# Nanobody edits against Escherichia coli YbeM

The target is YbeM, a putative protein from Escherichia coli, shown here as a sequence that may cover just one domain.

Target sequence: MMTTILTIHVPSTPGRAWNMLVALQAGNIVARYAKLHLYDAFAIQESRRVDAGNEIAPLLEVEGMKVGLMTCYDLRFPELALAQALQGAEILVLPAAWVRGPLKEHHWSTLLAARALDTTCYMVAAGECGNKNIGQSRIIDPFGVTIAAASEMPALIMAEVTPERVRQVRAQLPVLNNRRFAPPQLL

The site is a largely hydrophobic set of strands and adjoining loops, including the target's amino terminus. The binder is a 121-residue nanobody.

Starting sequence: QVQLVETGGGLVQPGGSLRLSCTASGFTVRDYLMNWVRQAPGKGLEWLSSIYGGSDKTTYADSVKGRFTISRDNAKNTLYLQMNSLQPDDTAVYFCARGVDIAGILLIFYWGQGTQVTVSS

Folding the sequences together gives this model.
Amino acid sequence: MMTTILTIHVPSTPGRAWNMLVALQAGNIVARYAKLHLYDAFAIQESRRVDAGNEIAPLLEVEGMKVGLMTCYDLRFPELALAQALQGAEILVLPAAWVRGPLKEHHWSTLLAARALDTTCYMVAAGECGNKNIGQSRIIDPFGVTIAAASEMPALIMAEVTPERVRQVRAQLPVLNNRRFAPPQLL
Amino acid sequence: QVQLVETGGGLVQPGGSLRLSCTASGFTVRDYLMNWVRQAPGKGLEWLSSIYGGSDKTTYADSVKGRFTISRDNAKNTLYLQMNSLQPDDTAVYFCARGVDIAGILLIFYWGQGTQVTVSS
Repeated sequence: MMTTILTIHVPSTPGRAWNMLVALQAGNIVARYAKLHLYDAFAIQESRRVDAGNEIAPLLEVEGMKVGLMTCYDLRFPELALAQALQGAEILVLPAAWVRGPLKEHHWSTLLAARALDTTCYMVAAGECGNKNIGQSRIIDPFGVTIAAASEMPALIMAEVTPERVRQVRAQLPVLNNRRFAPPQLL
Repeated sequence: QVQLVETGGGLVQPGGSLRLSCTASGFTVRDYLMNWVRQAPGKGLEWLSSIYGGSDKTTYADSVKGRFTISRDNAKNTLYLQMNSLQPDDTAVYFCARGVDIAGILLIFYWGQGTQVTVSS
């Protein structure tokens, strides 16, 4: 069974849209996620034409593992990844058109590893390639180790993913249980 | 229980051929994205080929295109890899794998114990 994840713009009100992540399994929509954190930074203002989402998407189930959905700029906000991990996510999936610019590749690398570690989840980041975007798709395990990576060029990357690895890491590094702050709440 | 058992490996001379088999139990091979991957000594996993559930669509890594052919026999619930024009660089443990392709990233959830292929004179 093929799972397809893509982002599209979906009309909201006249002249405006949501930046919608859509998951399909066997040709059926099984999840939708309107991007929560709009890219209003570095002289870009996505909110001019795009409405922010107002929900954390339900987890997607893939091969018996729970998958949290995130989109691009969401990577910079640790609360979304944490909220999904607290709901039981074991894998975080991040499609992104990460824009080239000073230190942007460093931000990508740093934040991906941090989100995997903060949540003890696999991080599966699909980086769009091209003139404006850095590529660099990655799979990072729950201990923050990059286990597969692409260059700036299109490439298939792969890695083994198991619930056992998540459980082993969480036994050694139970950060989700050791928290002293309440779960994040969406405004 | 999902099980995958690879067979057909062995020692072969350069230029030779082998056919690997992967017998699946606990699921129907035709319904899933099935893959062949290999691991050469001291190296990471290398994806070789996929066959898509339902459609019989196949894809290949550039390193094996034209030499390797993935197929399946639905009656036997078995995946095959026909390997021709084998070279010493093809020496590896070969695995069949059930996975999911998410946005061009292959996540492997089940694989077998593997079968050793050695290409040497």

Initially, its third binding loop, CDR3, forms backbone hydrogen bonds with target Ile157, Ala159 and Val161, while CDR1 and CDR2 meet target Met1 and Met2. All structures and binding effects here come from computation rather than measurement.

Numbering is sequential along each chain, and residues belong to the binder unless labelled as the target's. Each mutant is built from and compared with the incumbent, the best design so far.

## Arginine in place of Tyr32, leucine in place of Tyr52, tyrosine in place of Gly104

Problem: What are these edits, one in each CDR, likely to do to binding?

Solution: Likely diminish it, so the start remains the incumbent. Arg32 turns faint contacts into packing against target Met1 and a salt bridge with target Glu63. Leu52 still meets target Met2, and Tyr104 adds a backbone hydrogen bond with target Ile157. These apparent gains do not explain the decline.

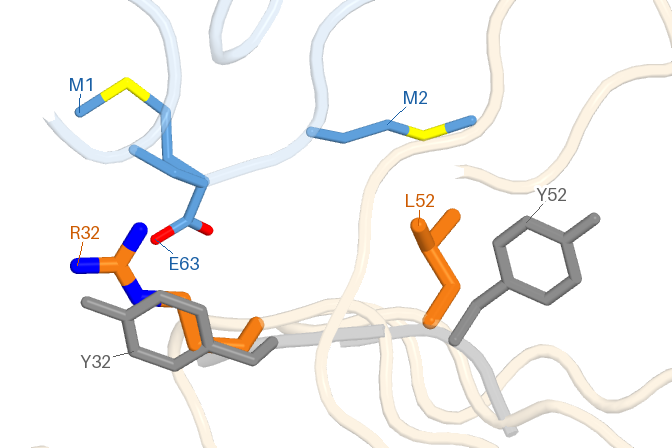
Arginine in place of Tyr32 and leucine in place of Tyr52 (old gray, new orange), with target Met1, Met2 and Glu63 (blue). Throughout, dashed lines are the polar contacts of just the one model drawn; some don't hold up in repeat predictions, and the text doesn't count them.

## Methionine in place of Ala103, isoleucine in place of Gly104

Problem: How does binding shift, if at all, with this CDR3 mutant?

Solution: It is predicted to shift downward, and both edits are dropped. Where alanine only grazes the surface, Met103 lies against target Ile5, Val93, Leu94, Pro95 and Ala126. Ile104 gains no firm contact, so its branched side chain may constrain the loop without compensation.

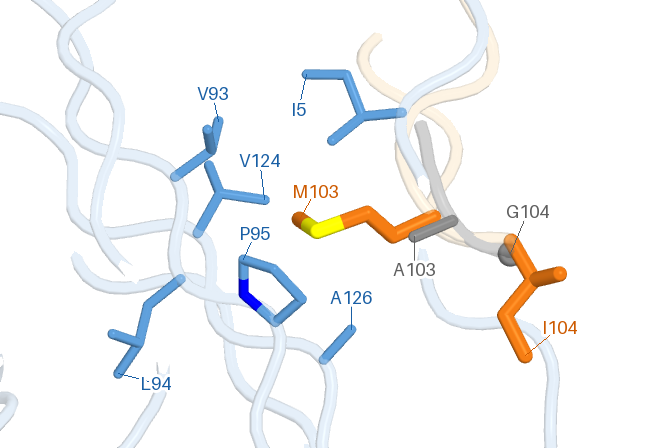
Methionine in place of Ala103 and isoleucine in place of Gly104, with target Ile5, Pro95 and Ala126.

## Aspartate in place of Leu33, alanine in place of Val100, valine in place of Ile105

Problem: Is complex formation favoured or disfavoured by these edits?

Solution: Slightly favoured, by prediction, and this mutant becomes the incumbent. In CDR1, Leu33 has no steady partner, whereas Asp33 hydrogen-bonds to the backbone of target Met1 and Met2. Ala100 largely releases target Val62. Val105 loses target Ala126 but keeps target Val124, Ile139 and Ile157. New hydrogen bonds or a less crowded CDR3 could account for the gain.

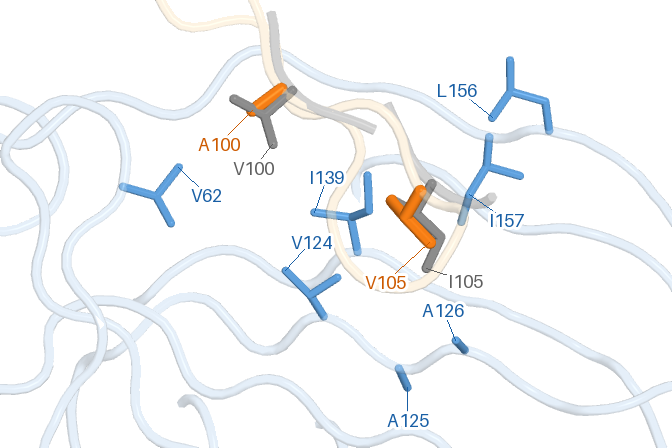
Valine in place of Ile105 and alanine in place of Val100, with target Val62, Val124 and Ile139.

## Valine in place of Asp33, phenylalanine in place of Ala103

Problem: What is this pair likely to do to binding?

Solution: Likely weaken it, and the incumbent stays. Val33 cannot make aspartate's side-chain hydrogen bonds. Phe103 extends alanine's contact with target Ile5 to target Leu6, Pro95 and Ala126. The rigid ring may fit awkwardly, though neither edit is tested alone.

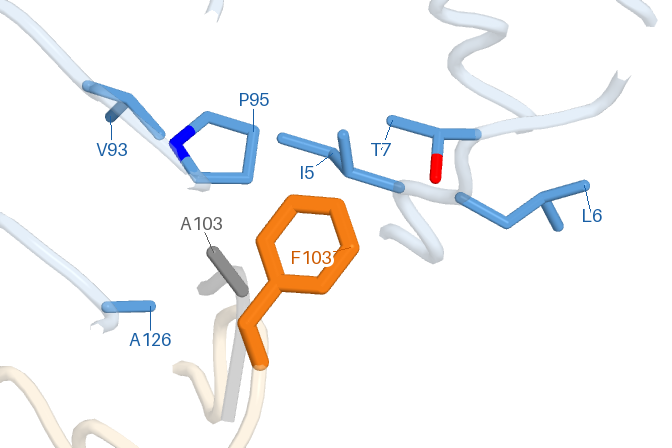
Phenylalanine in place of Ala103, with target Ile5, Leu6, Pro95 and Ala126.

## Asparagine in place of Asp33, isoleucine in place of Val105

Problem: Does binding shift with this mutant, and which way?

Solution: Predicted binding hardly shifts, so neither edit is kept. Asn33 retains packing against target Met2 but loses the hydrogen bonds, while isoleucine's extra carbon regains target Ala126. The effects may be small or may cancel.

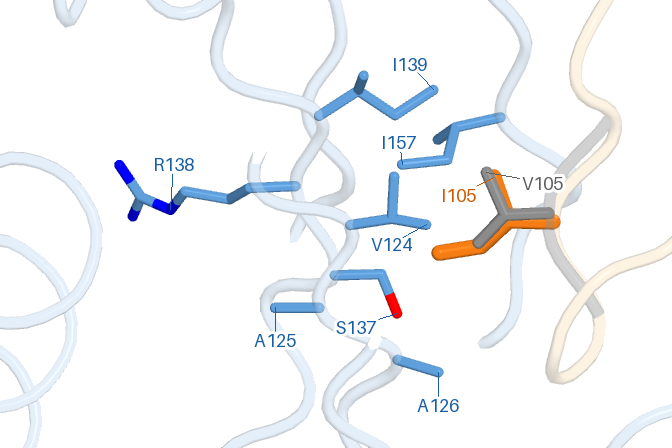
Isoleucine in place of Val105, with target Val124, Ala126, Ile139 and Ile157.

## Leucine in place of Asp33, methionine in place of Ala103, glutamine in place of Gly104

Problem: Do these edits favour or disfavour the complex?

Solution: Neither, in the model, and the incumbent holds. Aspartate's hydrogen bonds go, while Met103 and Gln104 gain backbone bonds with target Ile5 and Ile157, respectively. Methionine thus seems tolerable, which casts suspicion on Ile104 in the earlier pairing.

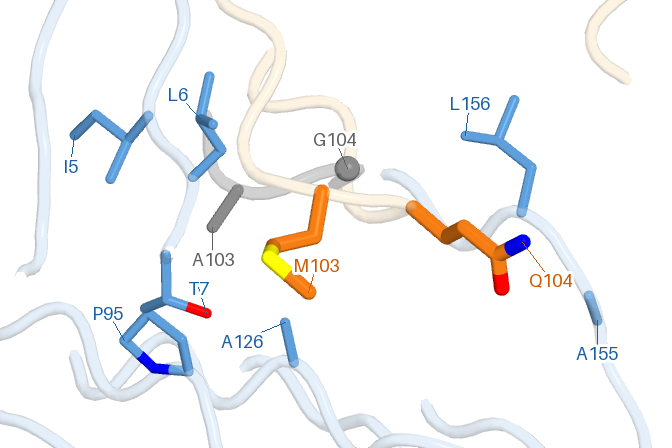
Methionine in place of Ala103 and glutamine in place of Gly104, with target Ile5, Pro95 and Leu156.

## Tyrosine in place of both Asp101 and Val105, isoleucine in place of Leu107

Problem: What are these CDR3 edits likely to do to binding?

Solution: Likely diminish it greatly, and all are discarded. Tyr101 gains contacts with target Met2 and Thr3. Tyr105 hydrogen-bonds to target Ser137 but leaves target Val124 and Ile139, and Ile107 also loses target Val124. A large polar ring and altered branching probably match this hydrophobic patch poorly.

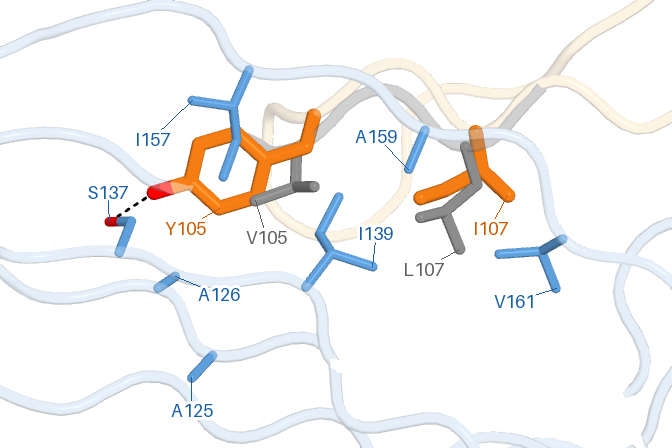
Tyrosine in place of Val105 and isoleucine in place of Leu107, with target Ser137, Ile139 and Val161.

## Leucine in place of Asp33, glutamine in place of Ala103

Problem: How, if at all, does this pair shift binding?

Solution: No real shift is predicted, leaving the incumbent in place. Gln103 trades alanine's packing against target Ile5 for hydrogen bonds with target Ile5 and Thr7, perhaps offsetting those lost with Asp33. Position 103 apparently accepts a flexible polar chain too.

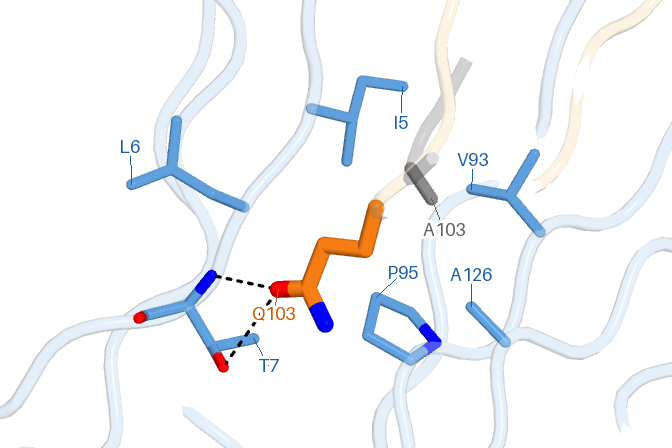
Glutamine in place of Ala103, with target Ile5, Leu6 and Thr7.

## Leucine in place of Asp33, isoleucine in place of Val105

Problem: Is complex formation favoured or disfavoured by restoring these starting residues?

Solution: Neither; computed formation is about the same, and the incumbent stays. Leu33 gives up the hydrogen bonds and only brushes target Met2, while Ile105 adds target Ala125 and Ala126. This mutant differs from the start only by Ala100, hinting that alanine contributes to the earlier slight gain.

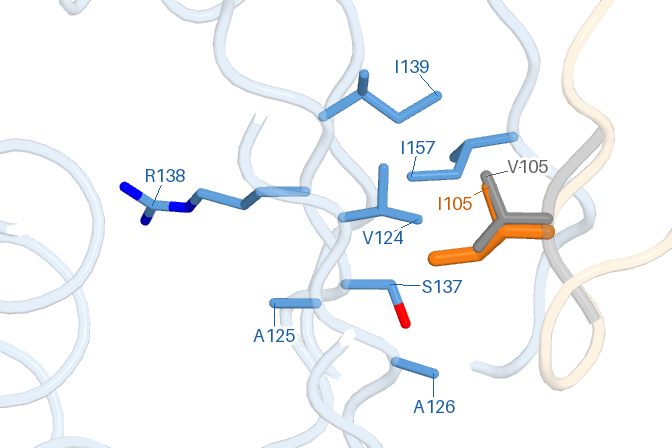
Isoleucine in place of Val105, with target Ala125, Ala126 and Ile139.

## Histidine in place of Arg98, lysine in place of Asp101

Problem: What is this CDR3 pair likely to do to binding?

Solution: Likely reduce it sharply, so it is dropped. Arginine's salt bridge with target Glu63 becomes a hydrogen bond from the shorter, mostly neutral histidine. Lys101, like aspartate, only skims the target, making the lost charge pair the likelier cause.

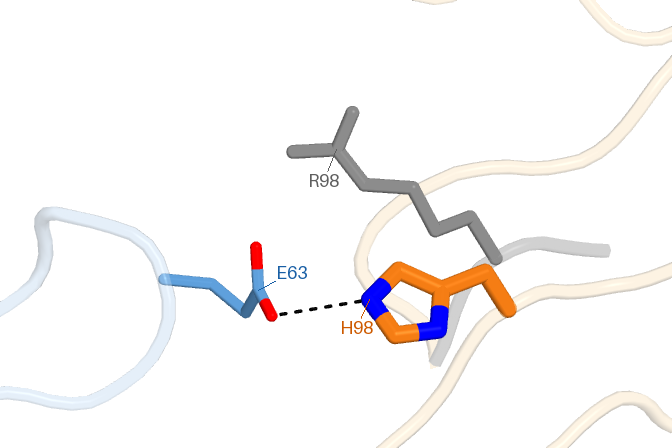
Histidine in place of Arg98, with target Glu63.

## Asparagine in place of Asp101, methionine in place of Leu106, valine in place of Leu107

Problem: Which way, if any, does binding shift with this mutant?

Solution: Downward, by prediction, and the incumbent stands. Asn101 stays peripheral, and Met106 preserves the backbone bonds with target Ile157 and Ala159. Val107 keeps target Val161 but loses target Val124, suggesting that leucine's reach matters.

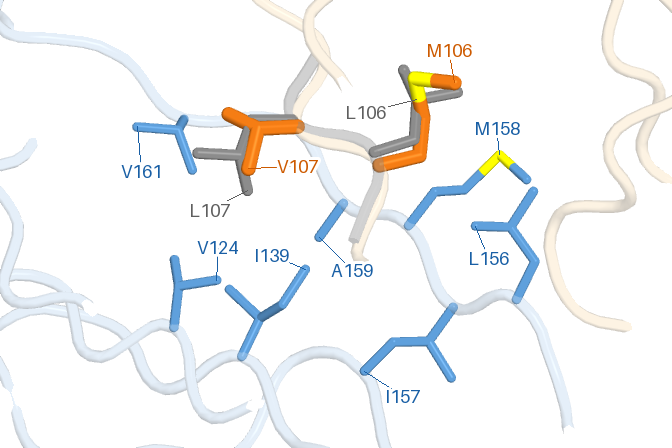
Methionine in place of Leu106 and valine in place of Leu107, with target Val124, Met158 and Val161.

## Lysine in place of Ile108, tryptophan in place of Phe109

Problem: Do these CDR3 edits favour or disfavour complex formation?

Solution: They are predicted to disfavour it strongly and are not kept. In the incumbent, Ile108 rests against target Met158, and Phe109 against target Val62, Glu63, Met65 and Val161. The mutant cannot be placed reliably, so its contacts are unknown. Added charge and bulk plausibly disrupt this mostly nonpolar fit.

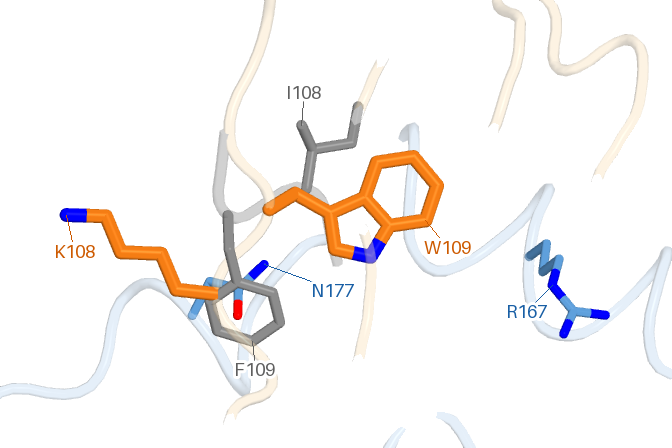
Lysine in place of Ile108 and tryptophan in place of Phe109, with the old binder overlaid on the new pose and target Arg167 and Asn177 drawn.

## Phenylalanine in place of Tyr52, tryptophan in place of Val105

Problem: What are these aromatic edits likely to do to binding?

Solution: Likely diminish it severely, and the incumbent remains. No trustworthy model of the complex emerges. Position 52, previously against target Met2, loses only a hydroxyl. The stronger suspect is tryptophan, probably too large for valine's place among target Val124, Ile139 and Ile157.

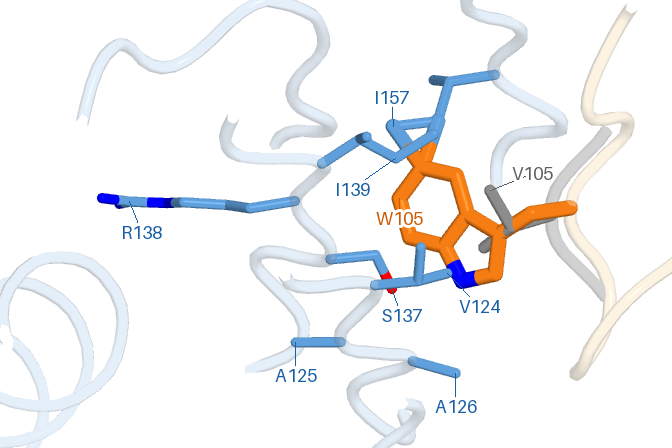
Tryptophan in place of Val105, with target Val124, Ile139 and Ile157.

## Histidine in place of Tyr32, tyrosine in place of Ala103, glutamate in place of Ile108

Problem: How does binding shift, if at all, with these edits?

Solution: Predicted binding shifts far downward, so none is retained. His32 swaps packing for a hydrogen bond with target Glu63, and Tyr103 leaves target Ile5 for target Leu6, Pro95 and Ala126. Glu108 keeps isoleucine's contacts, but framework Trp111 loses its hydrogen bond to target Glu160. Repulsion between the two nearby glutamates may contribute, as may the ring at 103.

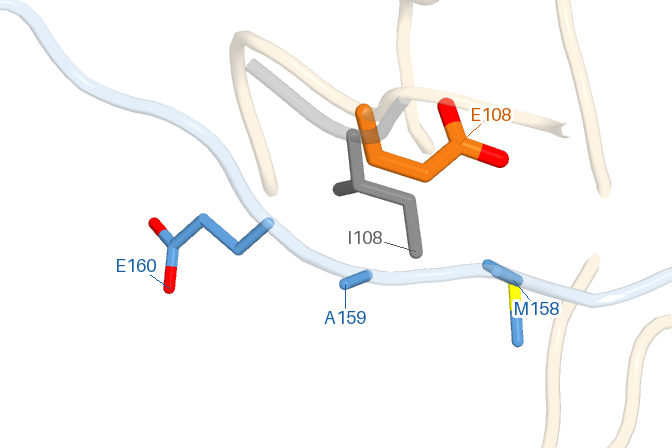
Glutamate in place of Ile108, with target Met158, Ala159 and Glu160.

## Aspartate in place of Ser55, arginine in place of Asp101

Problem: Is the complex favoured or disfavoured by these changes in charge?

Solution: Slightly favoured in the model, making this the new incumbent. Position 55 in CDR2 has no stable contact before or after. Asp101 only grazes target Thr3 and Thr4, whereas arginine's long chain lies against target Leu156, which may supply the benefit.

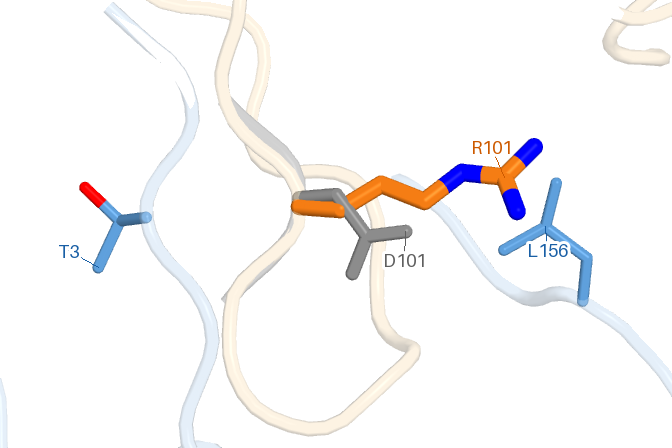
Arginine in place of Asp101, with target Thr3 and Leu156.

## Asparagine in place of Arg98, valine in place of Leu107, histidine in place of Phe109

Problem: What is this CDR3 mutant likely to do to binding?

Solution: Likely weaken it greatly, and it is set aside. Its placement is too uncertain to read contacts from. Neutral asparagine cannot reproduce the salt bridge with target Glu63, and shorter valine and polar histidine presumably cover less of the hydrophobic surface around target Val124 and Met65.

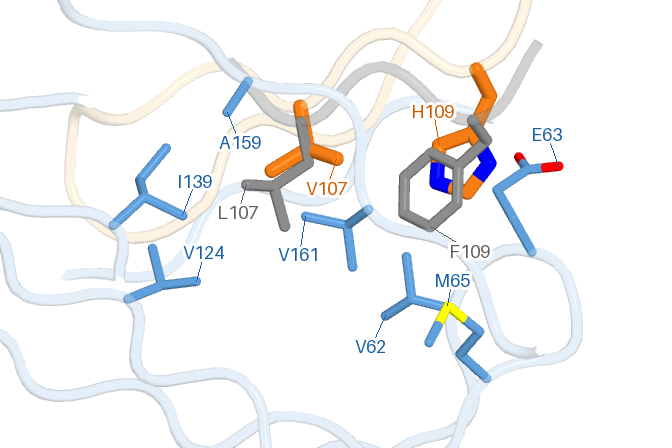
Histidine in place of Phe109 and valine in place of Leu107, with target Val62, Met65 and Val124.

## Proline in place of Gly53, aspartate in place of Arg101

Problem: Does this pair shift binding, and if so, how?

Solution: No appreciable shift is expected, so the incumbent stays. Neither residue at 53 steadily engages the target. Asp101 exchanges packing against target Leu156 for a backbone bond with target Thr3, suggesting that this stretch has more than one workable arrangement.

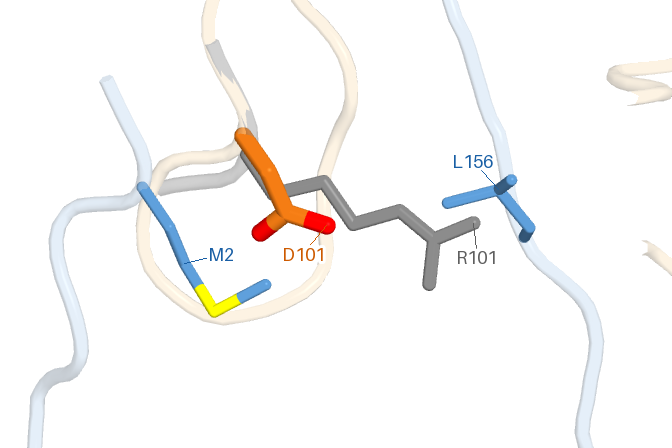
Aspartate in place of Arg101, with target Met2 and Leu156.

## Lysine in place of Arg30, alanine in place of Gly99

Problem: Is complex formation favoured or disfavoured by these CDR1 and CDR3 edits?

Solution: Favoured, by prediction, and both are kept. Neither position has a steady target partner before or after, so contacts do not explain the gain. Alanine might stiffen the base of CDR3, but its effect cannot be separated from lysine's.

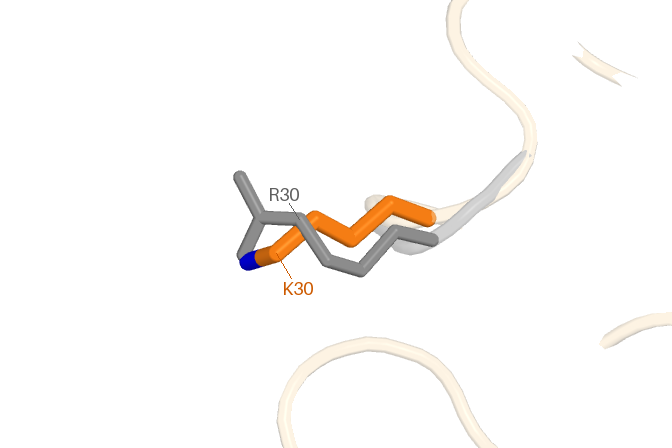
Lysine in place of Arg30, with no target residue near enough to draw.

## What this target wants from a binder

This last mutant is the best overall, with a confidently modelled interface and far better predicted binding than the start. It carries Lys30, Asp33, Asp55, Ala99, Ala100, Arg101 and Val105.

Final sequence: QVQLVETGGGLVQPGGSLRLSCTASGFTVKDYDMNWVRQAPGKGLEWLSSIYGGDDKTTYADSVKGRFTISRDNAKNTLYLQMNSLQPDDTAVYFCARAARIAGVLLIFYWGQGTQVTVSS

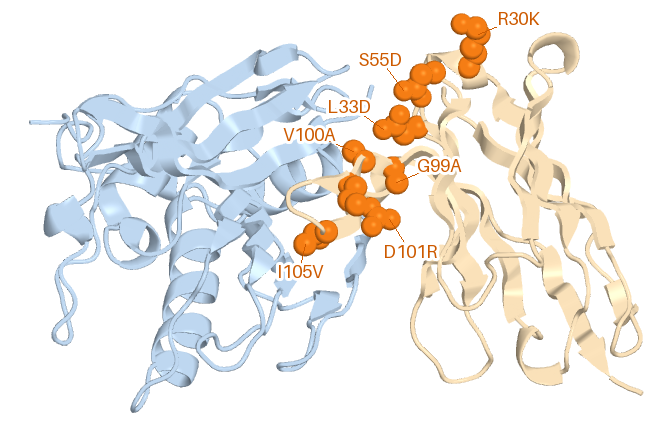
The final complex, with the target pale blue, the binder pale orange and side chains that differ from the start as orange spheres.

The predictions favour a CDR3 that pairs its backbone, through Leu106 and Ile108, with target Ile157, Ala159 and Val161. Around that pairing they favour fitted hydrophobic side chains: valine or isoleucine at 105, leucine at 107 to reach target Val124, isoleucine at 108 and phenylalanine at 109. Arginine at 98 supplies the charge pair with target Glu63. Ile102 and framework Val37, Leu45, Trp47 and Trp111 add contacts, though none is varied here.

Positions 33, 101 and 103 appear more permissive, and alanines at 99 and 100 accompany predicted gains. The computed results argue against aromatic rings at 103 through 105, beta-branched residues at 104 or 107, charge at 108, and replacing Arg98 or Phe109, although each warning rests on combined edits. Extra contacts alone do not ensure better predicted binding.